Student: The target is an unannotated protein from an Actinomycetota bacterium, possibly just one domain of it: MRFGCDGRDAATIYFDLHQRTLRHELYFLPAPEDQARKAELAIWVLQRNHDLYGTRFSMGPEGDIYLTGRLALEHLTVGELDRIIGVLYEVVERWFGAAVKIAYGPRT

The starting binder is a nanobody, numbered sequentially along its chain: QVQLVETGGGLVQAGGSLRLSCAASGNLSGVVYMGWFRQAPGKQRELVAAILRSGGLLYADSVKGRFTISRDNTKGSVYLQMNSLKPEDTAVYYCAAIVLGADLISYAYWGRGTQVTVSS

In silico complex, binder last:
Amino acid sequence: MRFGCDGRDAATIYFDLHQRTLRHELYFLPAPEDQARKAELAIWVLQRNHDLYGTRFSMGPEGDIYLTGRLALEHLTVGELDRIIGVLYEVVERWFGAAVKIAYGPRT
Amino acid sequence: QVQLVETGGGLVQAGGSLRLSCAASGNLSGVVYMGWFRQAPGKQRELVAAILRSGGLLYADSVKGRFTISRDNTKGSVYLQMNSLKPEDTAVYYCAAIVLGADLISYAYWGRGTQVTVSS
């Protein structure tokens, strides 16, 4: 089983082409079951978004956390792809541990 | 495409040890992280341990000091050494890999899971 846009369905691909954008989406962390933890994580990622550039945390319909963004196709270059990929890896490396502690760590 | 196959689960007495293996095949060049999740009956799936692209290691606090995640970089295989097992460790354990594709969409690959049962 794959998360995110596994092969992306035809309706999703069609919509993206008509918006003339390249969407990125990185599955970051599964939702915790506890509603208080889910709310705490949501606030925390919003605070991180204040300082992020080129991507942002977003919450899927079941509460899972993603990094997402869009770039107009007319502005797409190899250099811009490298920059987006680099930012995505950097955000995960910097913030995954803190997010895990909020979602699944002890409550002391 | 990535395929993950877990082995090493089983029944063990409390205080015992198990080593889970995750054989990975396919293109792992875009891996963001790999790890182990578990799901006990009536509970939500939770993270147990993860290895980041950089090699950084993360553990749920409930397993820290008892479990060790490792990776064979030549094969892309991931392992979970579980020591000092407790009945609350009873769950289905899933190997996962989060891989960023060239289309900038990540794909989460999951194994079928392996049952770990810790008797008192």

Where does it sit?

Tutor: All structures and binding outcomes here come from computational prediction, not measurement. The binder's CDR3 runs along the target strand carrying Glu25 and Tyr27, pairing backbone to backbone. CDR1 and CDR2 cover a helical face bearing the target's Tyr89, Glu93 and Phe96, while framework residues reach its Pro30, Glu33 and Tyr104. Each trial is compared with the baseline, the best design so far.

Student: Which binds more tightly, the S54F+L58R variant or the baseline?

Tutor: The baseline is predicted to, by far. In CDR2, Ser54 hydrogen-bonds to the target's Glu93, and Leu58 rests on its Phe96 and Gly97. The variant cannot be placed reliably. Phenylalanine lacks serine's hydroxyl and arginine brings charge to a nonpolar patch, so either could be responsible.

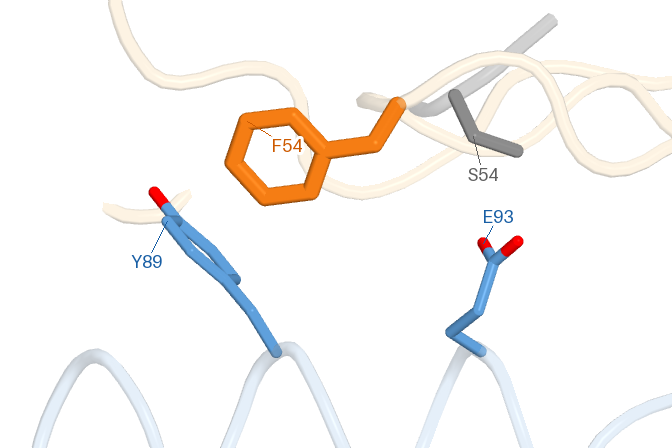
S54F near the target's Tyr89 and Glu93, with the old side chain gray, the new one orange and target residues blue. Here and below, any dashes link polar atoms that lie close in one sampled model; the text counts only contacts that most of the models share.

Student: Does G30R+Y33F+Y107W bind less well than the baseline?

Tutor: Yes, much less well in the prediction, with no dependable pose. In CDR1, Gly30 grazes the target's Tyr89, while Tyr33 lies against its Phe96 and hydrogen-bonds to its Phe28 backbone. CDR3's Tyr107 leans on the target's Arg2. Two side chains grow and one loses a hydroxyl, and their effects cannot be separated.

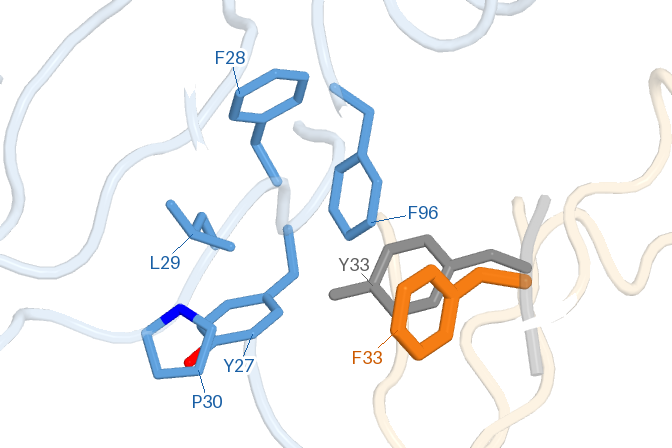
Y33F overlaid on the baseline pose, with the target's Phe28, Pro30 and Phe96.

Student: Does V31L+G56R+A108L damage binding?

Tutor: It doesn't; predicted binding improves. CDR2's Arg56 hydrogen-bonds to the backbone of the target's Glu93, where glycine had no steady contact, although the binder's Arg53 and Ser54 lose their backbone bonds to that residue. In CDR3, Leu108 trades alanine's backbone bond with the target's Arg2 for packing against its Tyr27. CDR1's Leu31, like valine, only brushes the target's Tyr89. All three edits enter the baseline, with no single one credited.

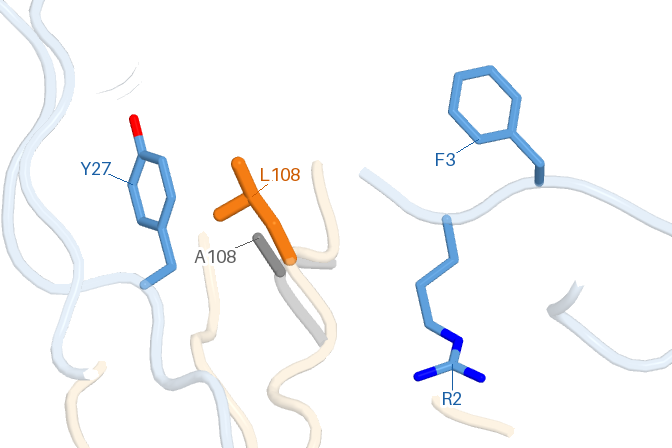
A108L beside the target's Arg2, Phe3 and Tyr27.

Student: Does S106N give the target a stronger partner?

Tutor: No, a far weaker one is predicted, without a credible pose. Ser106 sits in the paired stretch of CDR3, hydrogen-bonding to the backbone of the target's Glu25 and Tyr27 and touching its Leu26. Asparagine is also polar, but probably too large for this close fit.

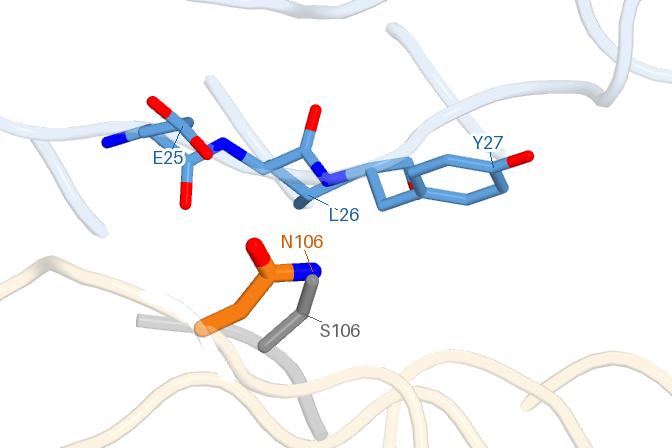
S106N with the target's Glu25, Leu26 and Tyr27.

Student: Compare L108Y with the baseline: which holds more tightly?

Tutor: The baseline, according to the model. Tyrosine keeps leucine's contact with the target's Tyr27 and reaches its Pro30, but the framework's Glu46 leaves the target's Tyr104. The ring may shift how the binder sits; touching more residues need not mean fitting better.

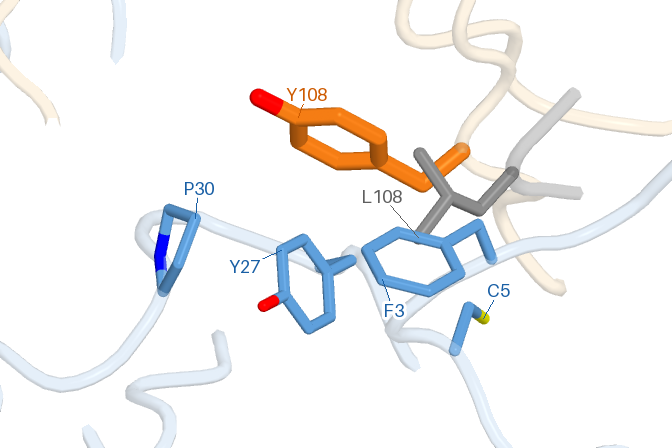
L108Y near the target's Phe3, Tyr27 and Pro30.

Student: Does L31V bind less well?

Tutor: Yes, predicted binding is weaker. Returning to valine removes a faint contact with the target's Tyr89, while the binder's Val32 and Leu100 settle against that ring. The contacts hardly explain the loss, but this reversal suggests Leu31 contributed to the earlier gain.

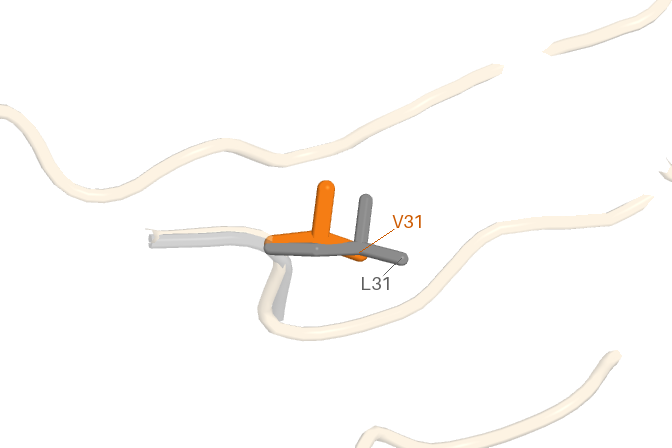
L31V, with no target residue close enough to draw.

Student: Assess whether V32F+L104I harms binding.

Tutor: It does; predicted binding suffers badly, and no trustworthy pose emerges. CDR1's Val32 nestles against the target's Leu26 and Val92. CDR3's Leu104 fills a pocket lined by the target's Leu22, His24, Leu81 and Ile85. Both replacements are hydrophobic, so size or shape is the likely problem, at either position.

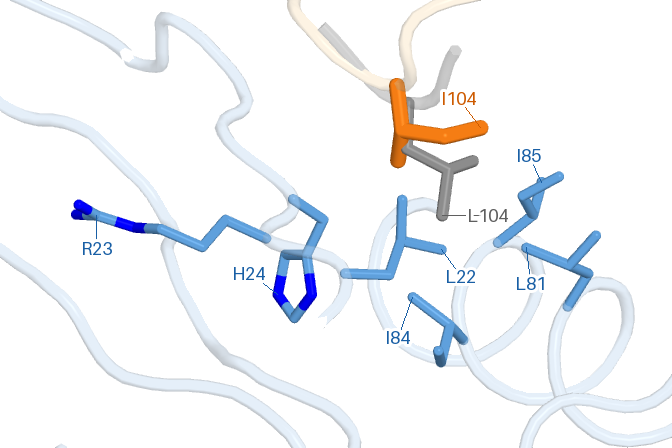
L104I among the target's Leu22, His24, Leu81 and Ile85.

Student: Would L104I+Y107M make a stronger partner?

Tutor: No, a weaker one is expected. Ile104 keeps leucine's pocket contacts and its backbone bond with the target's Glu25. Met107 loses tyrosine's hydrogen bond and packing with the target's Arg2, only skimming its Asp6. Either edit could carry the cost. Since isoleucine can be seated here, Phe32 becomes the likelier culprit in the previous trial.

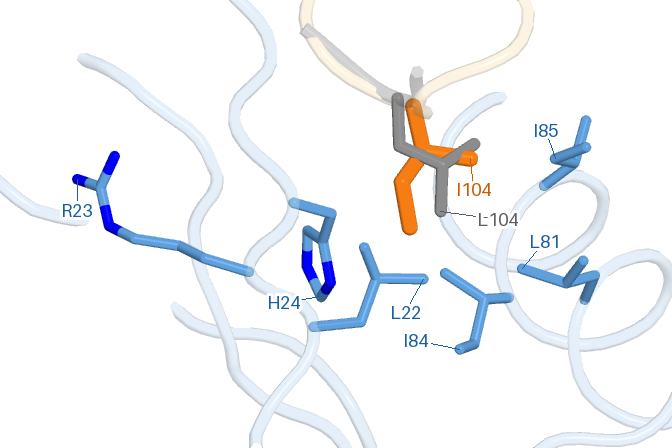
L104I with the target's Leu22, His24, Ile84 and Ile85.

Student: Which binds more tightly, L104T or the baseline?

Tutor: The prediction favors the baseline. Threonine retains contact with the target's His24 and Glu25 and adds a hydrogen bond to its Arg23 backbone, but no longer packs against its Leu22, Leu81 or Ile85. The new bond apparently cannot repay leaving a greasy pocket underfilled.

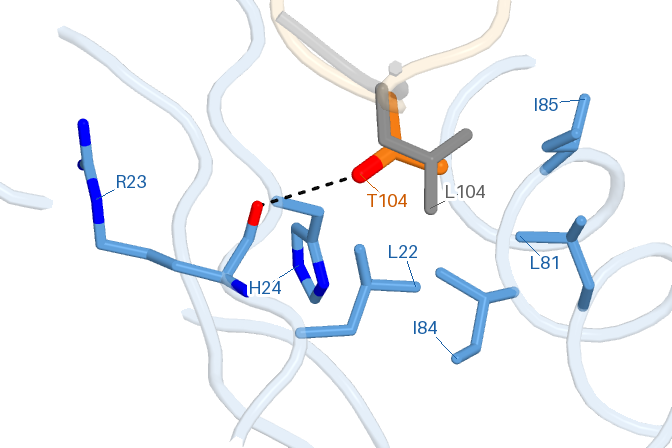
L104T beside the target's Arg23, His24, Leu81 and Ile85.

Student: Does I98F+L104Y bind less well?

Tutor: Yes, far less well as modelled, with no convincing placement. CDR3's Ile98 packs against the target's Tyr27, and the binder's Leu104 occupies the pocket. Aromatic rings could crowd either spot, and this pair cannot tell us which.

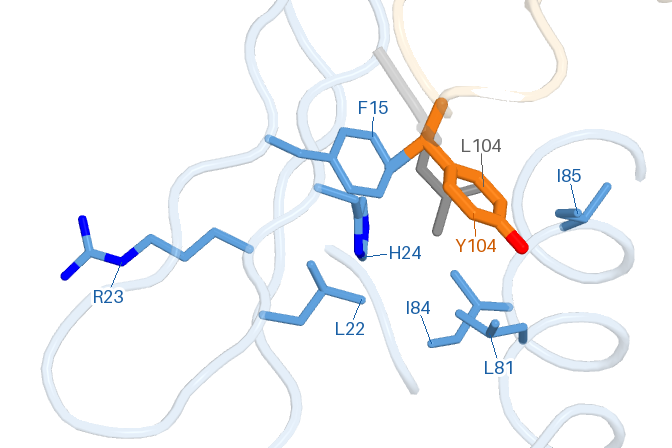
L104Y with the target's Phe15, Leu22, His24 and Ile85.

Student: Does S29T damage binding?

Tutor: It doesn't; predicted binding is about the same. Neither serine nor threonine at this CDR1 position touches the target steadily, so an extra methyl plausibly matters little. The framework's Gln44 loses a hydrogen bond to the target's Glu33 backbone without evident cost. The baseline keeps serine.

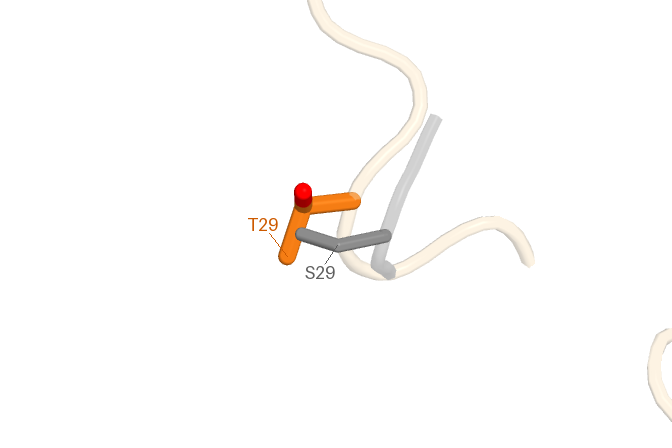
S29T, with no target residue within drawing range.

Student: Does S29R+L52E+L108F offer the target a stronger partner?

Tutor: No, the predicted partner is much weaker. CDR2's Leu52 packs against the target's Glu93 and Phe96, whereas glutamate scarcely reaches them, and the binder's Arg53 loses its hydrogen bond to the target's Tyr89. Placing an acid beside another acid and a nonpolar ring is a plausible cause. However, Phe108 contacts the target's Tyr27 and Pro30 just as the unfavorable tyrosine does, so it may share the blame. Arg29 stays clear of the target.

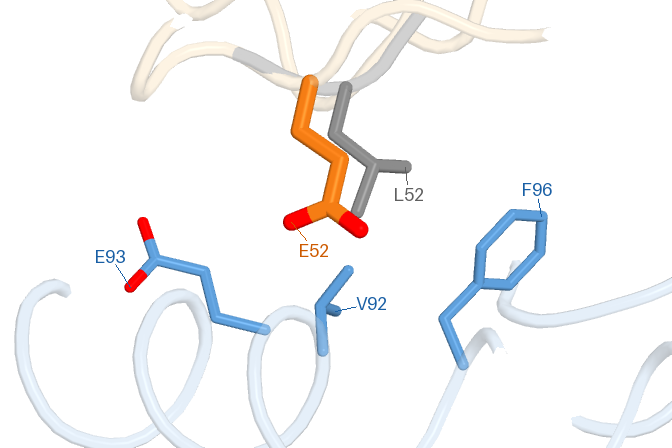
L52E facing the target's Val92, Glu93 and Phe96.

Student: Compare Y33W with the baseline: which binds better?

Tutor: Neither; they look equivalent in the prediction. Tryptophan still lies against the target's Phe96 but gives up the hydrogen bond to its Phe28 backbone. That bond seems dispensable, at least with a larger ring in place. Tyr33 stays in the baseline.

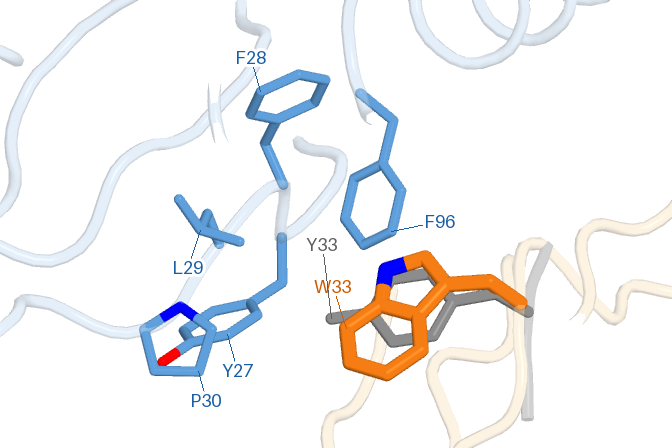
Y33W near the target's Phe28, Pro30 and Phe96.

Student: Does L58N bind less well?

Tutor: No, it is predicted to bind better, and becomes the baseline. Asparagine keeps leucine's contact with the target's Phe96 but not its Gly97. The binder's Ala50 now meets that Phe96 too, and Ser54 regains its backbone bond to the target's Glu93, although the framework's Glu46 leaves the target's Tyr104. Asparagine forms no hydrogen bond to the target itself, so it may help by letting CDR2 settle.

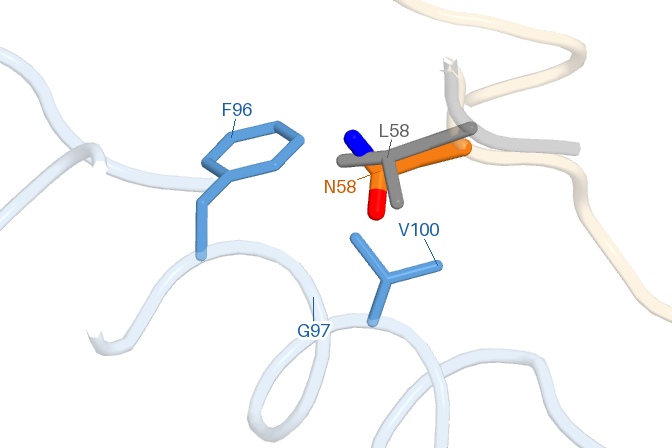
L58N with the target's Phe96, Gly97 and Val100.

Student: Assess whether S54G hurts binding.

Tutor: It does, severely, in the prediction, leaving no reliable pose. Ser54 hydrogen-bonds to the target's Glu93 through both side chain and backbone. Glycine removes the hydroxyl and may loosen the loop. Phenylalanine also lacks that hydroxyl, so both trials at this position are consistent with its importance.

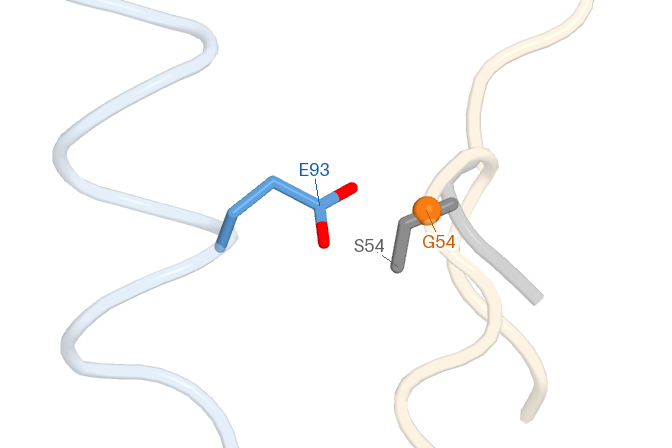
S54G overlaid on the baseline pose, beside the target's Glu93.

Student: Is G30Y+N58T a stronger partner?

Tutor: No, an equivalent one is predicted. Tyr30 keeps glycine's backbone bond to the target's Tyr89 and reaches its Ile85. Thr58, like asparagine, touches the target's Phe96, and adds its Val100. The binder's Arg56 forms a salt bridge with the target's Glu93, while Ser54 loses its backbone bond there. Gains and losses may cancel, and neither edit is kept.

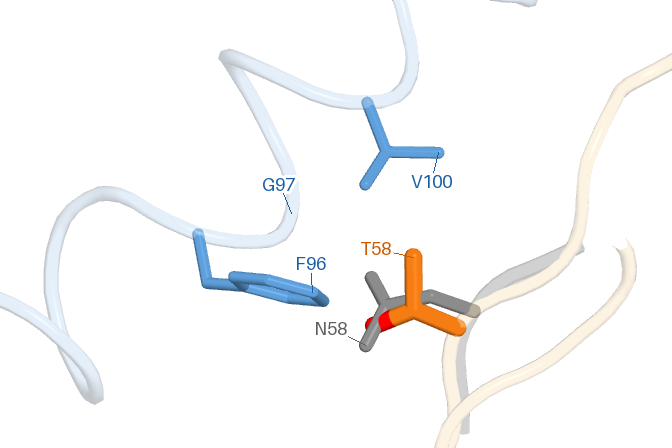
N58T beside the target's Phe96, Gly97 and Val100.

Student: Which binds more tightly, Y107T+L108I or the baseline?

Tutor: The variant is predicted to, and both edits are kept. In this baseline Tyr107 has no steady target contact, and neither does threonine. Ile108 packs against the target's Tyr27 as leucine does, and the binder's Tyr33 gains packing against the target's Phe28. The contacts explain little; both new residues branch near the backbone, which may favor an extended CDR3.

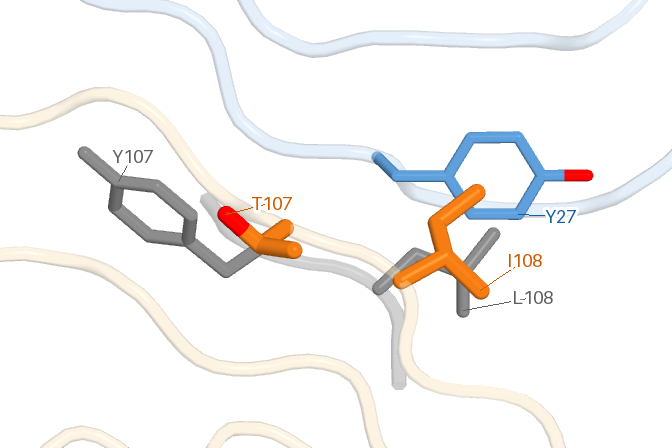
Y107T+L108I near the target's Tyr27.

Student: Which design is best overall?

Tutor: That one, which carries V31L+G56R+L58N+Y107T+A108I relative to the start. It is predicted to bind far better than the starting nanobody, with a confidently modelled interface: QVQLVETGGGLVQAGGSLRLSCAASGNLSGLVYMGWFRQAPGKQRELVAAILRSGRLNYADSVKGRFTISRDNTKGSVYLQMNSLKPEDTAVYYCAAIVLGADLISTIYWGRGTQVTVSS

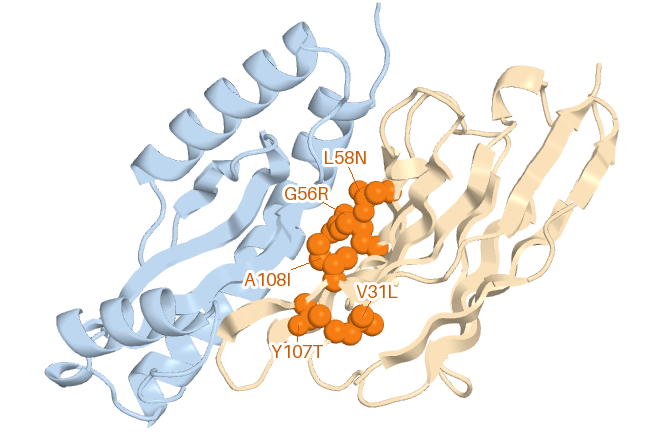
The whole final complex, with the target pale blue, the binder pale orange and side chains that differ from the start as orange spheres.

Student: What does this target want from a binder?

Tutor: The predictions favor a CDR3 paired with the target's strand around Glu25, with leucine at binder position 104 filling the hydrophobic pocket and a small serine at 106. Aliphatic side chains at binder positions 98 and 108 suit the target's Tyr27.

On the helical face, they favor keeping the binder's Val32 and Leu52 for packing, with leucine at 31 and tyrosine or tryptophan at 33. Asparagine at binder position 58 is preferred to leucine, and threonine may serve too. The binder's Arg53 hydrogen-bonds to the target's Tyr89, while its Ser54 and Arg56 supply a hydroxyl and a positive charge for the target's Glu93.

The clearest things to avoid are removing the binder's Ser54 hydroxyl, enlarging its Ser106, putting a small polar residue at its position 104, and placing tyrosine at 108. Rings at binder positions 32, 98 or 104 and an acid at 52 also look risky, though that evidence comes only from combined edits.